# A nanobody against a CesT family secretion chaperone: notes on a helix-facing interface

A valine in one of the target's helices sits at the middle of this site, a greasy spot with polar and acidic neighbors along the same helix. Three separate parts of the nanobody reach it in the starting design: the first loop, the framework and the third loop.

The target is a CesT family type III secretion system chaperone from Endozoicomonadaceae, a kind of protein that helps handle secreted effectors inside the bacterium.

Target sequence: MSFKNLMHSFARQNNLEELDFRDNKYHLVLDDLVRLTCFQANGECYFHGILAPLPKDPSTREDLLVRLLKTSLALMQSQRVILCIEPDGLNLGLYLTRPLQGLDETMLTTALVEYVNGFEIFKKEVDRDGSQHHPGLMMLP

Starting nanobody, the first template: QVQLVETGGGLVQPGGSLRLSCTASGFDSSKNPMTWYRQAPGKQRELVAVITPINGKTNYTDSVRGRFTISRDNTKNMVYLQMNSLKPEDTAVYYCNVNIRSSWGQGTQVTVSS

Folding the sequences together gives this model.
């Protein structure tokens, strides 16, 4: 099944009928809470989204990164979400990948559910230190 | 408003069975993927099972595959988790969720102890 056909099956299965395809990526907004892209590269399907800006203050940034790395370890045993610093050096990103070989719409739905759960766990950790990123306020682009 | 209420938890011996129920209101569970999660003390919440909306296909985390079964009753807007061959490692608070909607119930405690 082509990736395009897989994405159409996935969208129909999950009632996501308005896929926004731009720049070789499918752009999704889930209940106004999580903005993400889904795309293929190098035989893999990717989910990707921006978690939060990196704090400018070095002390605050270091404390956050330590807490997020501990959270990454805790999730690694049950979920394979990947925390990273974006190429711009200004933002934290969250990725999840699955091999395209044998991937069907049910497996892709499972991956989406896992990605959103991981995103929420990391976002809760970002917000725990009293940052300006309250869950209801995170809708600022 | 979205509400999710989990029931059916309890204390059970290893090898036993429990059936968890999730009553959903404020949304149509037949149009959303529904999930069961669990959270053991001191651990992060982890995925247990998924059921897809339209074709009703299921998937499970490896540690429960073959032992747990997720199902739904769309006429009652309910989701179930049948848990068989329970192990001490299954001890946790279990939550159901519409994962693309950030709403969580109070969960239901499952304790597997001899």
């Amino acid at each position: 099944m082509s990736f395009k056909n897989l994405m159409h099956s996935f969208a129909r299965q999950n009632n996501l009928e308005e896929l926004d395809f731009r720049d070789n990526k499918y752009h999704l907004v889930l209940d106004d809470l999580v903005r993400l892209t889904c795309f293929q590269a190098n035989g893999e399907c990717y989910f990707h989204g921006i978690l939060a800006p990196l704090p400018k203050d070095p002390s605050t940034r270091e404390d956050l990164l330590v807490r997020l790395l501990k959270t990454s370890l805790a999730l690694m045993q049950s979920q394979r979400v990947i925390l990273c610093i974006e190429p711009d050096g200004l933002n934290l990103g969250l990725y999840l990948t699955r091999p395209l070989q044998g991937l069907d719409e049910t497996m892709l739905t499972t991956a989406l559910v896992e990605y959103v759960n991981g995103f929420e766990i990391f976002k809760k950790e970002v917000d725990r230190d009293g940052s300006q990123h309250h869950p209801g306020l995170m809708m600022l682009p | 408003q979205v509400q999710l209420v989990e029931t059916g938890g309890g204390l059970v011996q290893p090898g036993g069975s429990l059936r968890l129920s999730c009553t959903a209101s404020g949304f149509d569970s037949s149009k959303n993927p529904m999930t069961w999660y669990r959270q053991a003390p001191g651990k992060q919440r982890e995925l247990v099972a998924v059921i897809t909306p339209i074709n009703g296909k299921t998937n499970y985390t490896d540690s429960v595959r073959g032992r747990f079964t997720i199902s739904r009753d769309n006429t009652k807007n309910m989701v179930y988790l049948q848990m068989n061959s329970l192990k001490p490692e299954d001890t946790a608070v279990y939550y159901c969720n519409v994962n693309i909607r950030s709403s969580w119930g109070q969960g239901t405690q499952v304790t597997v102890s001899s």

Nothing described here has been made or tested in a laboratory; the structures and the effects on binding are all computed predictions. Residues are numbered sequentially along each chain, not by an antibody scheme.

The valine is Val113 of the target. In the starting design, the binder's Thr35 and Asn99 pack against it, and the side chain of Tyr37 hydrogen-bonds to its backbone. Along the same helix, the binder's CDR2 meets Thr106, Thr109 and Thr110, while Ser102 reaches Glu120. Away from that helix, CDR2 also holds Gln13, and Arg101 pairs with Asp31.

## CDR1 and the end of CDR3

The first variant carries the swap threonine 35 to lysine, in CDR1. Thr35 is a small side chain resting against the target's Val113. The swap is predicted to be very harmful, and the template stays as it is. The model finds no dependable placement for the variant, so no new contacts can be read. A likely reason is that lysine brings length and a positive charge to a place where a small residue meets a nonpolar one.

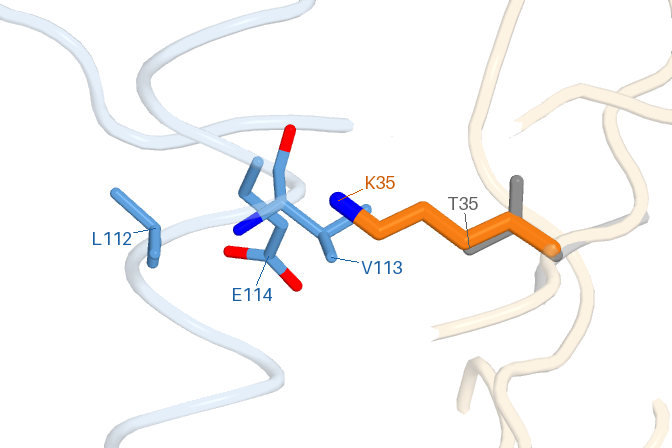
Threonine 35 to lysine, laid onto the earlier design's pose, with the old side chain in gray, the new one in orange and the target's Leu112, Val113 and Glu114 in blue. These views use one predicted model apiece and draw its polar contacts as dashes; the text goes by what most predictions agree on, which may be fewer bonds.

Next comes serine 102 to aspartate, in CDR3. In the template, Ser102 hydrogen-bonds to the target's Glu120. Computed binding goes down by a wide margin, and the swap is not kept. Again the model gives no trustworthy pose. Aspartate is negatively charged, as is Glu120, so repulsion between them is a plausible cause.

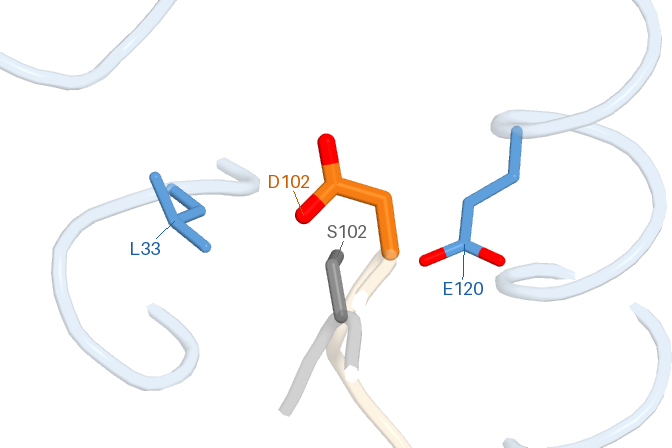
Serine 102 to aspartate, shown with the target's Leu33 and Glu120.

## CDR2 at Gln13

This variant tests asparagine 55 to leucine. Asn55 sits in CDR2 and hydrogen-bonds to the target's Gln13. The variant underperforms the template badly in silico, so Asn55 remains. No reliable pose emerges here either. Leucine's side chain is nonpolar and cannot hydrogen-bond to Gln13, which probably contributes to the drop.

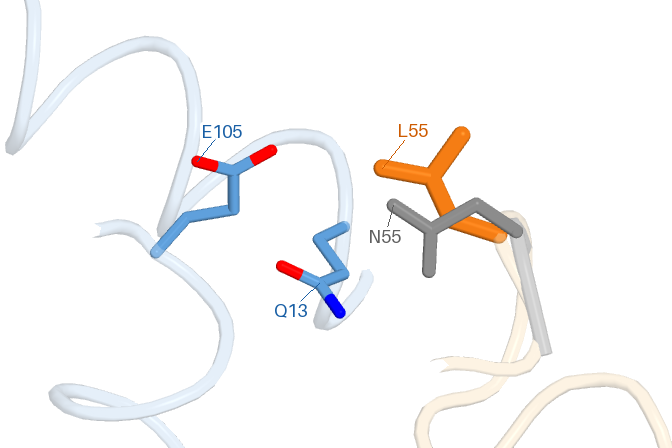
Asparagine 55 to leucine, laid onto the earlier design's pose, with the target's Gln13 and Glu105.

## The middle of CDR3

Attention moves to asparagine 99 to leucine. Asn99 packs on the target's Val113 and its side chain hydrogen-bonds to that residue's backbone. The swap is expected to enhance affinity, a plain improvement, and Leu99 is carried forward in the new template. The hydrogen bond is gone, but Leu99 now packs on Leu112, Val113 and Val116. Elsewhere, the binder's Pro33 gains contact with Asn14 and Ile100 loses its packing on Leu30. The gain likely reflects a nonpolar side chain meeting a nonpolar patch.

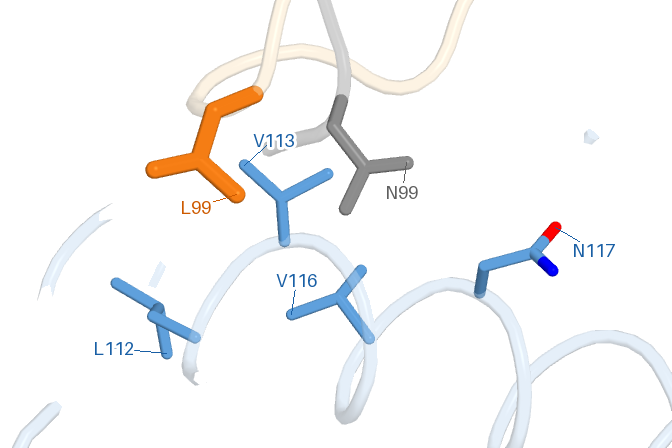
Asparagine 99 to leucine, shown with the target's Leu112, Val113, Val116 and Asn117.

The same position is tried again as leucine 99 to alanine, which trims the side chain that covers Leu112, Val113 and Val116. The swap is predicted to be harmless, about level with the template, which keeps Leu99. Ala99 still packs on Val113 and Val116 but no longer on Leu112. The binder's Trp104 picks up Asn117, while Pro33 lets go of Asn14. Alanine is smaller but still nonpolar, which may be enough for this patch.

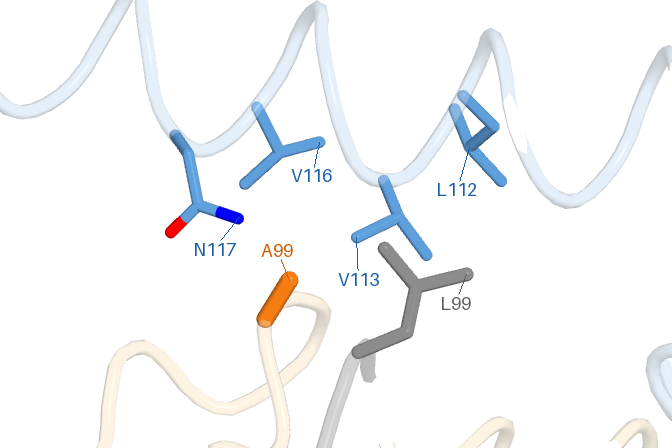
Leucine 99 to alanine, shown with the target's Leu112, Val113, Val116 and Asn117.

One residue along, the swap is isoleucine 100 to tyrosine. In the current template Ile100 only grazes the target's Leu16, Leu30 and Asp31. Predicted binding is essentially unchanged, and Ile100 stays. Tyr100 packs on Leu30 and Asp31, yet the neighboring Arg101 loses its salt bridge with Asp31. The larger aromatic ring finds more to touch, and the lost charge pair may cancel that benefit.

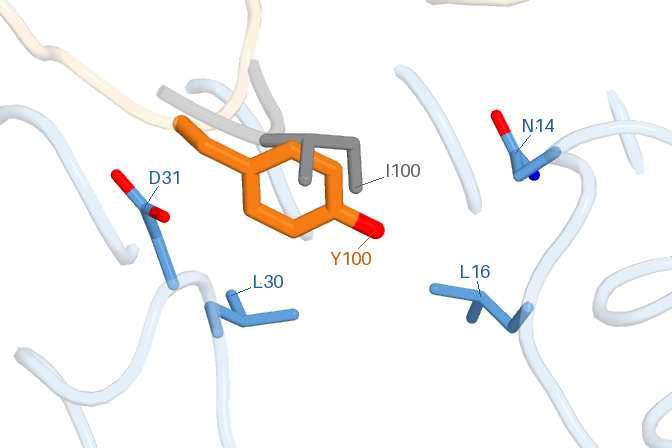
Isoleucine 100 to tyrosine, shown with the target's Asn14, Leu16, Leu30 and Asp31.

## CDR2 over Thr110, and CDR3 beside Asp31

Back in CDR2, the swap is asparagine 59 to phenylalanine. Asn59 hydrogen-bonds to the target's Thr110. The variant is expected to reduce affinity, and the template is retained. Phe59 packs on Thr110 instead, and the salt bridge between Arg101 and Asp31 disappears. That lost bridge also accompanied the harmless tyrosine at position 100, so it is a weak explanation by itself. More likely, a nonpolar ring is a poor substitute for a polar side chain facing threonine.

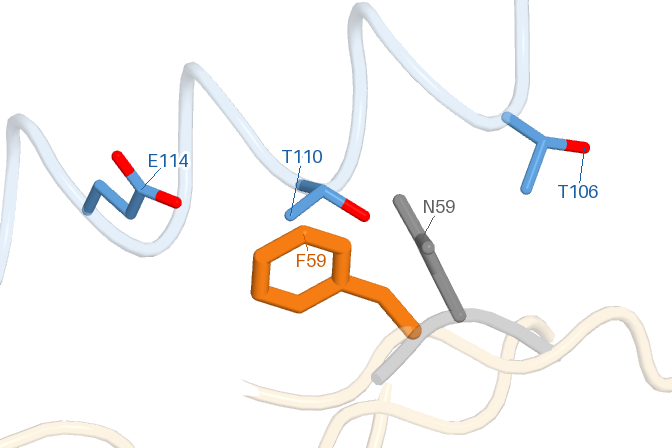
Asparagine 59 to phenylalanine, shown with the target's Thr106, Thr110 and Glu114.

Position 100 is then revisited with isoleucine 100 to valine. The old side chain makes only glancing contact with Leu16, Leu30 and Asp31. In silico, the variant performs on a par with the template, so nothing is carried forward. Val100 comes near Asp31 alone, and still only lightly. Valine is slightly smaller and just as nonpolar, so a small effect is unsurprising.

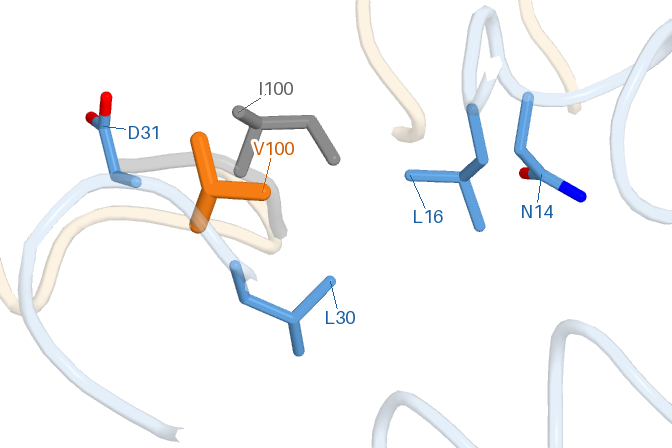
Isoleucine 100 to valine, shown with the target's Asn14, Leu16, Leu30 and Asp31.

## CDR2 from Gln13 to Thr106

The next swap is proline 53 to leucine, where Pro53 packs on the target's Gln13. It is predicted to be harmless, and the template keeps its proline. Leu53 packs on both Gln13 and Asn15. Around it, the backbone of Arg45 hydrogen-bonds to Asn117, Ile54 reaches Arg12, and Arg101 packs on Val116. In exchange, Tyr37 loses its bond to the backbone of Val113, Asn55 its bond to Gln13, and Arg101 its salt bridge with Asp31. These gains and losses may roughly offset one another.

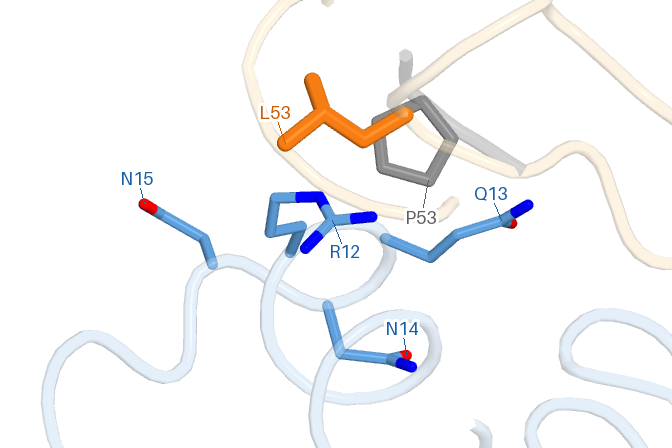
Proline 53 to leucine, shown with the target's Arg12, Gln13, Asn14 and Asn15.

Threonine 58 to tyrosine follows. Thr58 is at the edge of CDR2 and only brushes the target's Thr106. Predicted binding is weaker, and Thr58 stays. Tyr58 has the same faint contact with Thr106. Farther away, the backbone of Arg45 bonds to Asn117 and Asn59 packs on Thr110, while Tyr37 loses Val113, Arg101 loses Asp31 and Ser102 loses Glu120. The swapped residue's own contacts do not explain the drop.

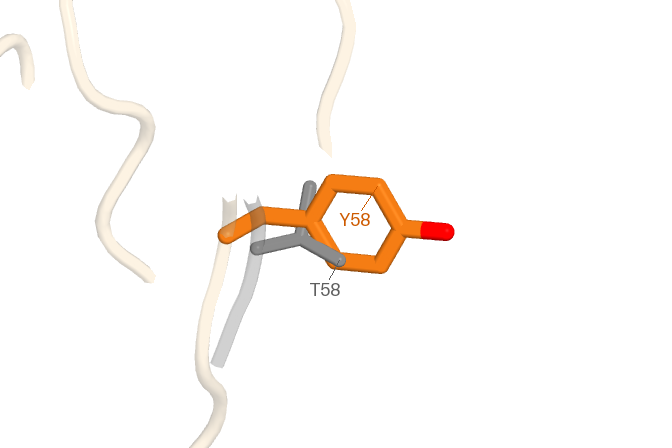
Threonine 58 to tyrosine, with no target residue close enough to be drawn.

## CDR3 at Val113, and CDR2 at Gln13 again

Now the swap is leucine 99 to tyrosine, replacing the side chain that packs on Leu112, Val113 and Val116. The variant underperforms the template in silico, and Leu99 is kept. Tyr99 touches the same three residues, and Ile100 packs on Leu30. But the backbone of Lys31 no longer bonds to Asn15, Pro33 leaves Asn14, and Pro53 leaves Gln13. Tyrosine's greater bulk may be what disturbs these surroundings.

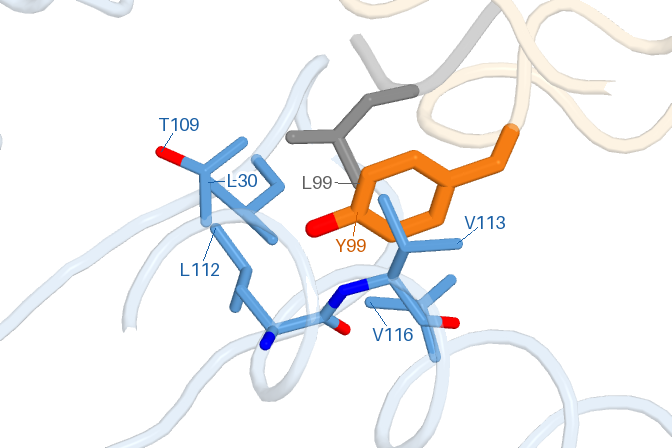
Leucine 99 to tyrosine, shown with the target's Leu30, Thr109, Leu112, Val113 and Val116.

Asparagine 55 to leucine returns, this time on the template with Leu99. Asn55 still hydrogen-bonds to the target's Gln13. Computed binding again goes down sharply, and the asparagine remains. This time a pose can be read: Leu55 merely skims Gln13, while Arg101 loses its salt bridge with Asp31 and Ser102 its hydrogen bond with Glu120. The poor match between nonpolar leucine and polar Gln13 remains the likeliest reason.

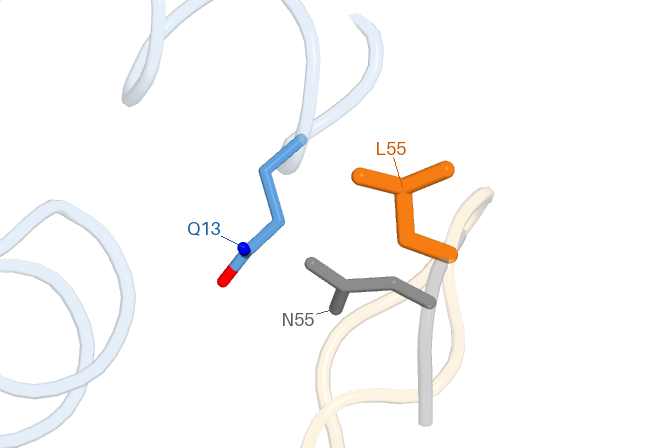
Asparagine 55 to leucine on the newer template, shown with the target's Gln13.

## CDR3 between Asp31 and Glu120

Position 100 is tested with isoleucine 100 to serine, starting from the same light touch on Leu16, Leu30 and Asp31. The variant strongly outperforms the template in silico, and Ser100 joins Leu99 in the new one. Ser100 itself only grazes Asp31. The larger changes are nearby: Arg101 switches its salt bridge from Asp31 to Glu120, the backbone of Arg45 bonds to Asn117, and Asn59 packs on Thr110. Tyr37 loses its bond to the backbone of Val113, and Ser102 its bond to Glu120. Serine is both small and polar, which may suit this spot better than isoleucine, valine or tyrosine, though the contacts do not fully account for so large a gain.

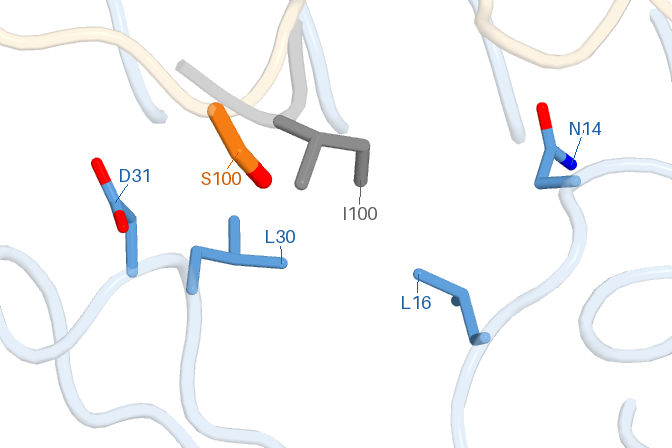
Isoleucine 100 to serine, shown with the target's Asn14, Leu16, Leu30 and Asp31.

On this template comes serine 102 to glycine. Ser102 now has no lasting contact with the target. Even so, the swap is predicted to be very harmful, and the serine stays. Gly102 grazes Glu120, and Tyr37 regains its bond to the backbone of Val113. However, Arg101 loses its salt bridge with Glu120, Arg45 loses its backbone bond to Asn117, and Arg45 now lies near the target's Lys124, another positive charge. The lost charge pair and the new like-charge neighbor both fit the drop.

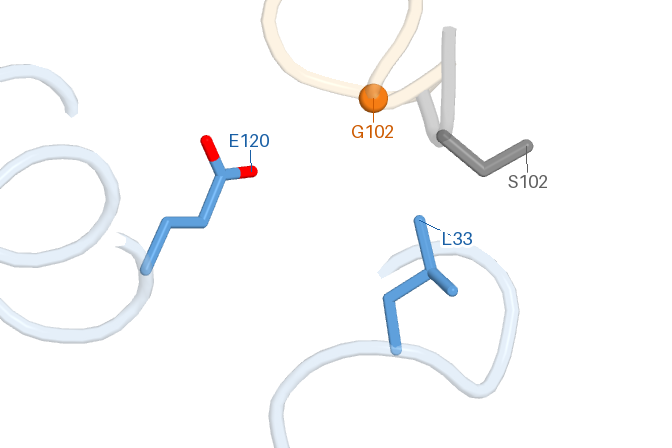
Serine 102 to glycine, shown with the target's Leu33 and Glu120.

Arginine 101 to serine removes the side chain that packs on Glu120 and forms a salt bridge with it. The expected loss of affinity is large, and Arg101 is retained. Ser101 only brushes Asp31, and Pro53 no longer packs on Gln13. Serine carries no charge to pair with Glu120, which is the likely reason.

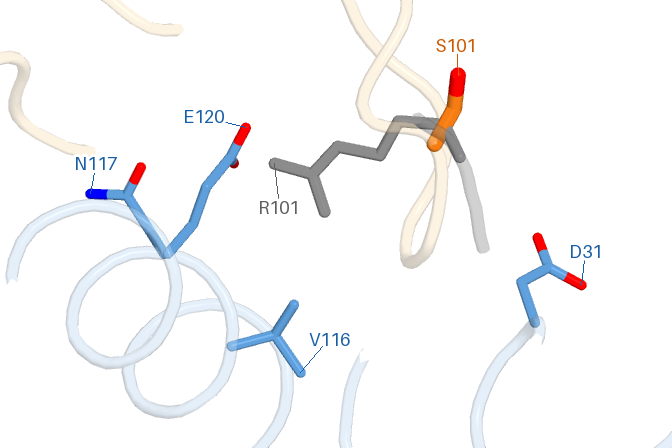
Arginine 101 to serine, shown with the target's Asp31, Val116, Asn117 and Glu120.

## The design that leads

The best design is the template carrying Leu99 and Ser100, the only two differences from the start. Its predicted binding is far stronger than that of the starting nanobody, and its interface is modelled with confidence.

Final sequence: QVQLVETGGGLVQPGGSLRLSCTASGFDSSKNPMTWYRQAPGKQRELVAVITPINGKTNYTDSVRGRFTISRDNTKNMVYLQMNSLKPEDTAVYYCNVLSRSSWGQGTQVTVSS

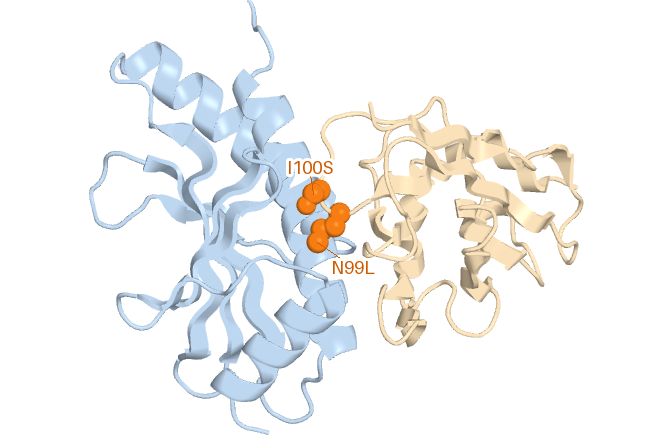
The whole final complex, with the target in pale blue, the binder in pale orange and the side chains that differ from the start as orange spheres.

## What this target wants from a binder

The predictions favor a nonpolar side chain at position 99, over Leu112, Val113 and Val116. Leucine beats asparagine there, alanine does about as well as leucine, and tyrosine does worse.

Beside it, they favor a positive charge at position 101 to pair with Glu120. Serine at 102 also matters even without a steady contact of its own, since both aspartate and glycine are costly. At position 100, small and polar serine is strongly preferred, while isoleucine, valine and tyrosine are about equal.

In CDR2, polar asparagines suit Gln13 and Thr110. Leucine at 55 fails on two templates, although the hydrogen bond from Asn55 also vanishes in the harmless proline 53 swap, so that bond cannot be the whole story. Phenylalanine at 59 and tyrosine at 58 are best avoided, the latter for reasons the contacts leave open. Position 53 tolerates leucine.

In CDR1, a small residue at 35 fits against Val113, and lysine does not, though it is the only alternative tried. Tyr37 and Arg45 also meet the helix in the final model, but neither is varied here, so their importance is untested even in prediction.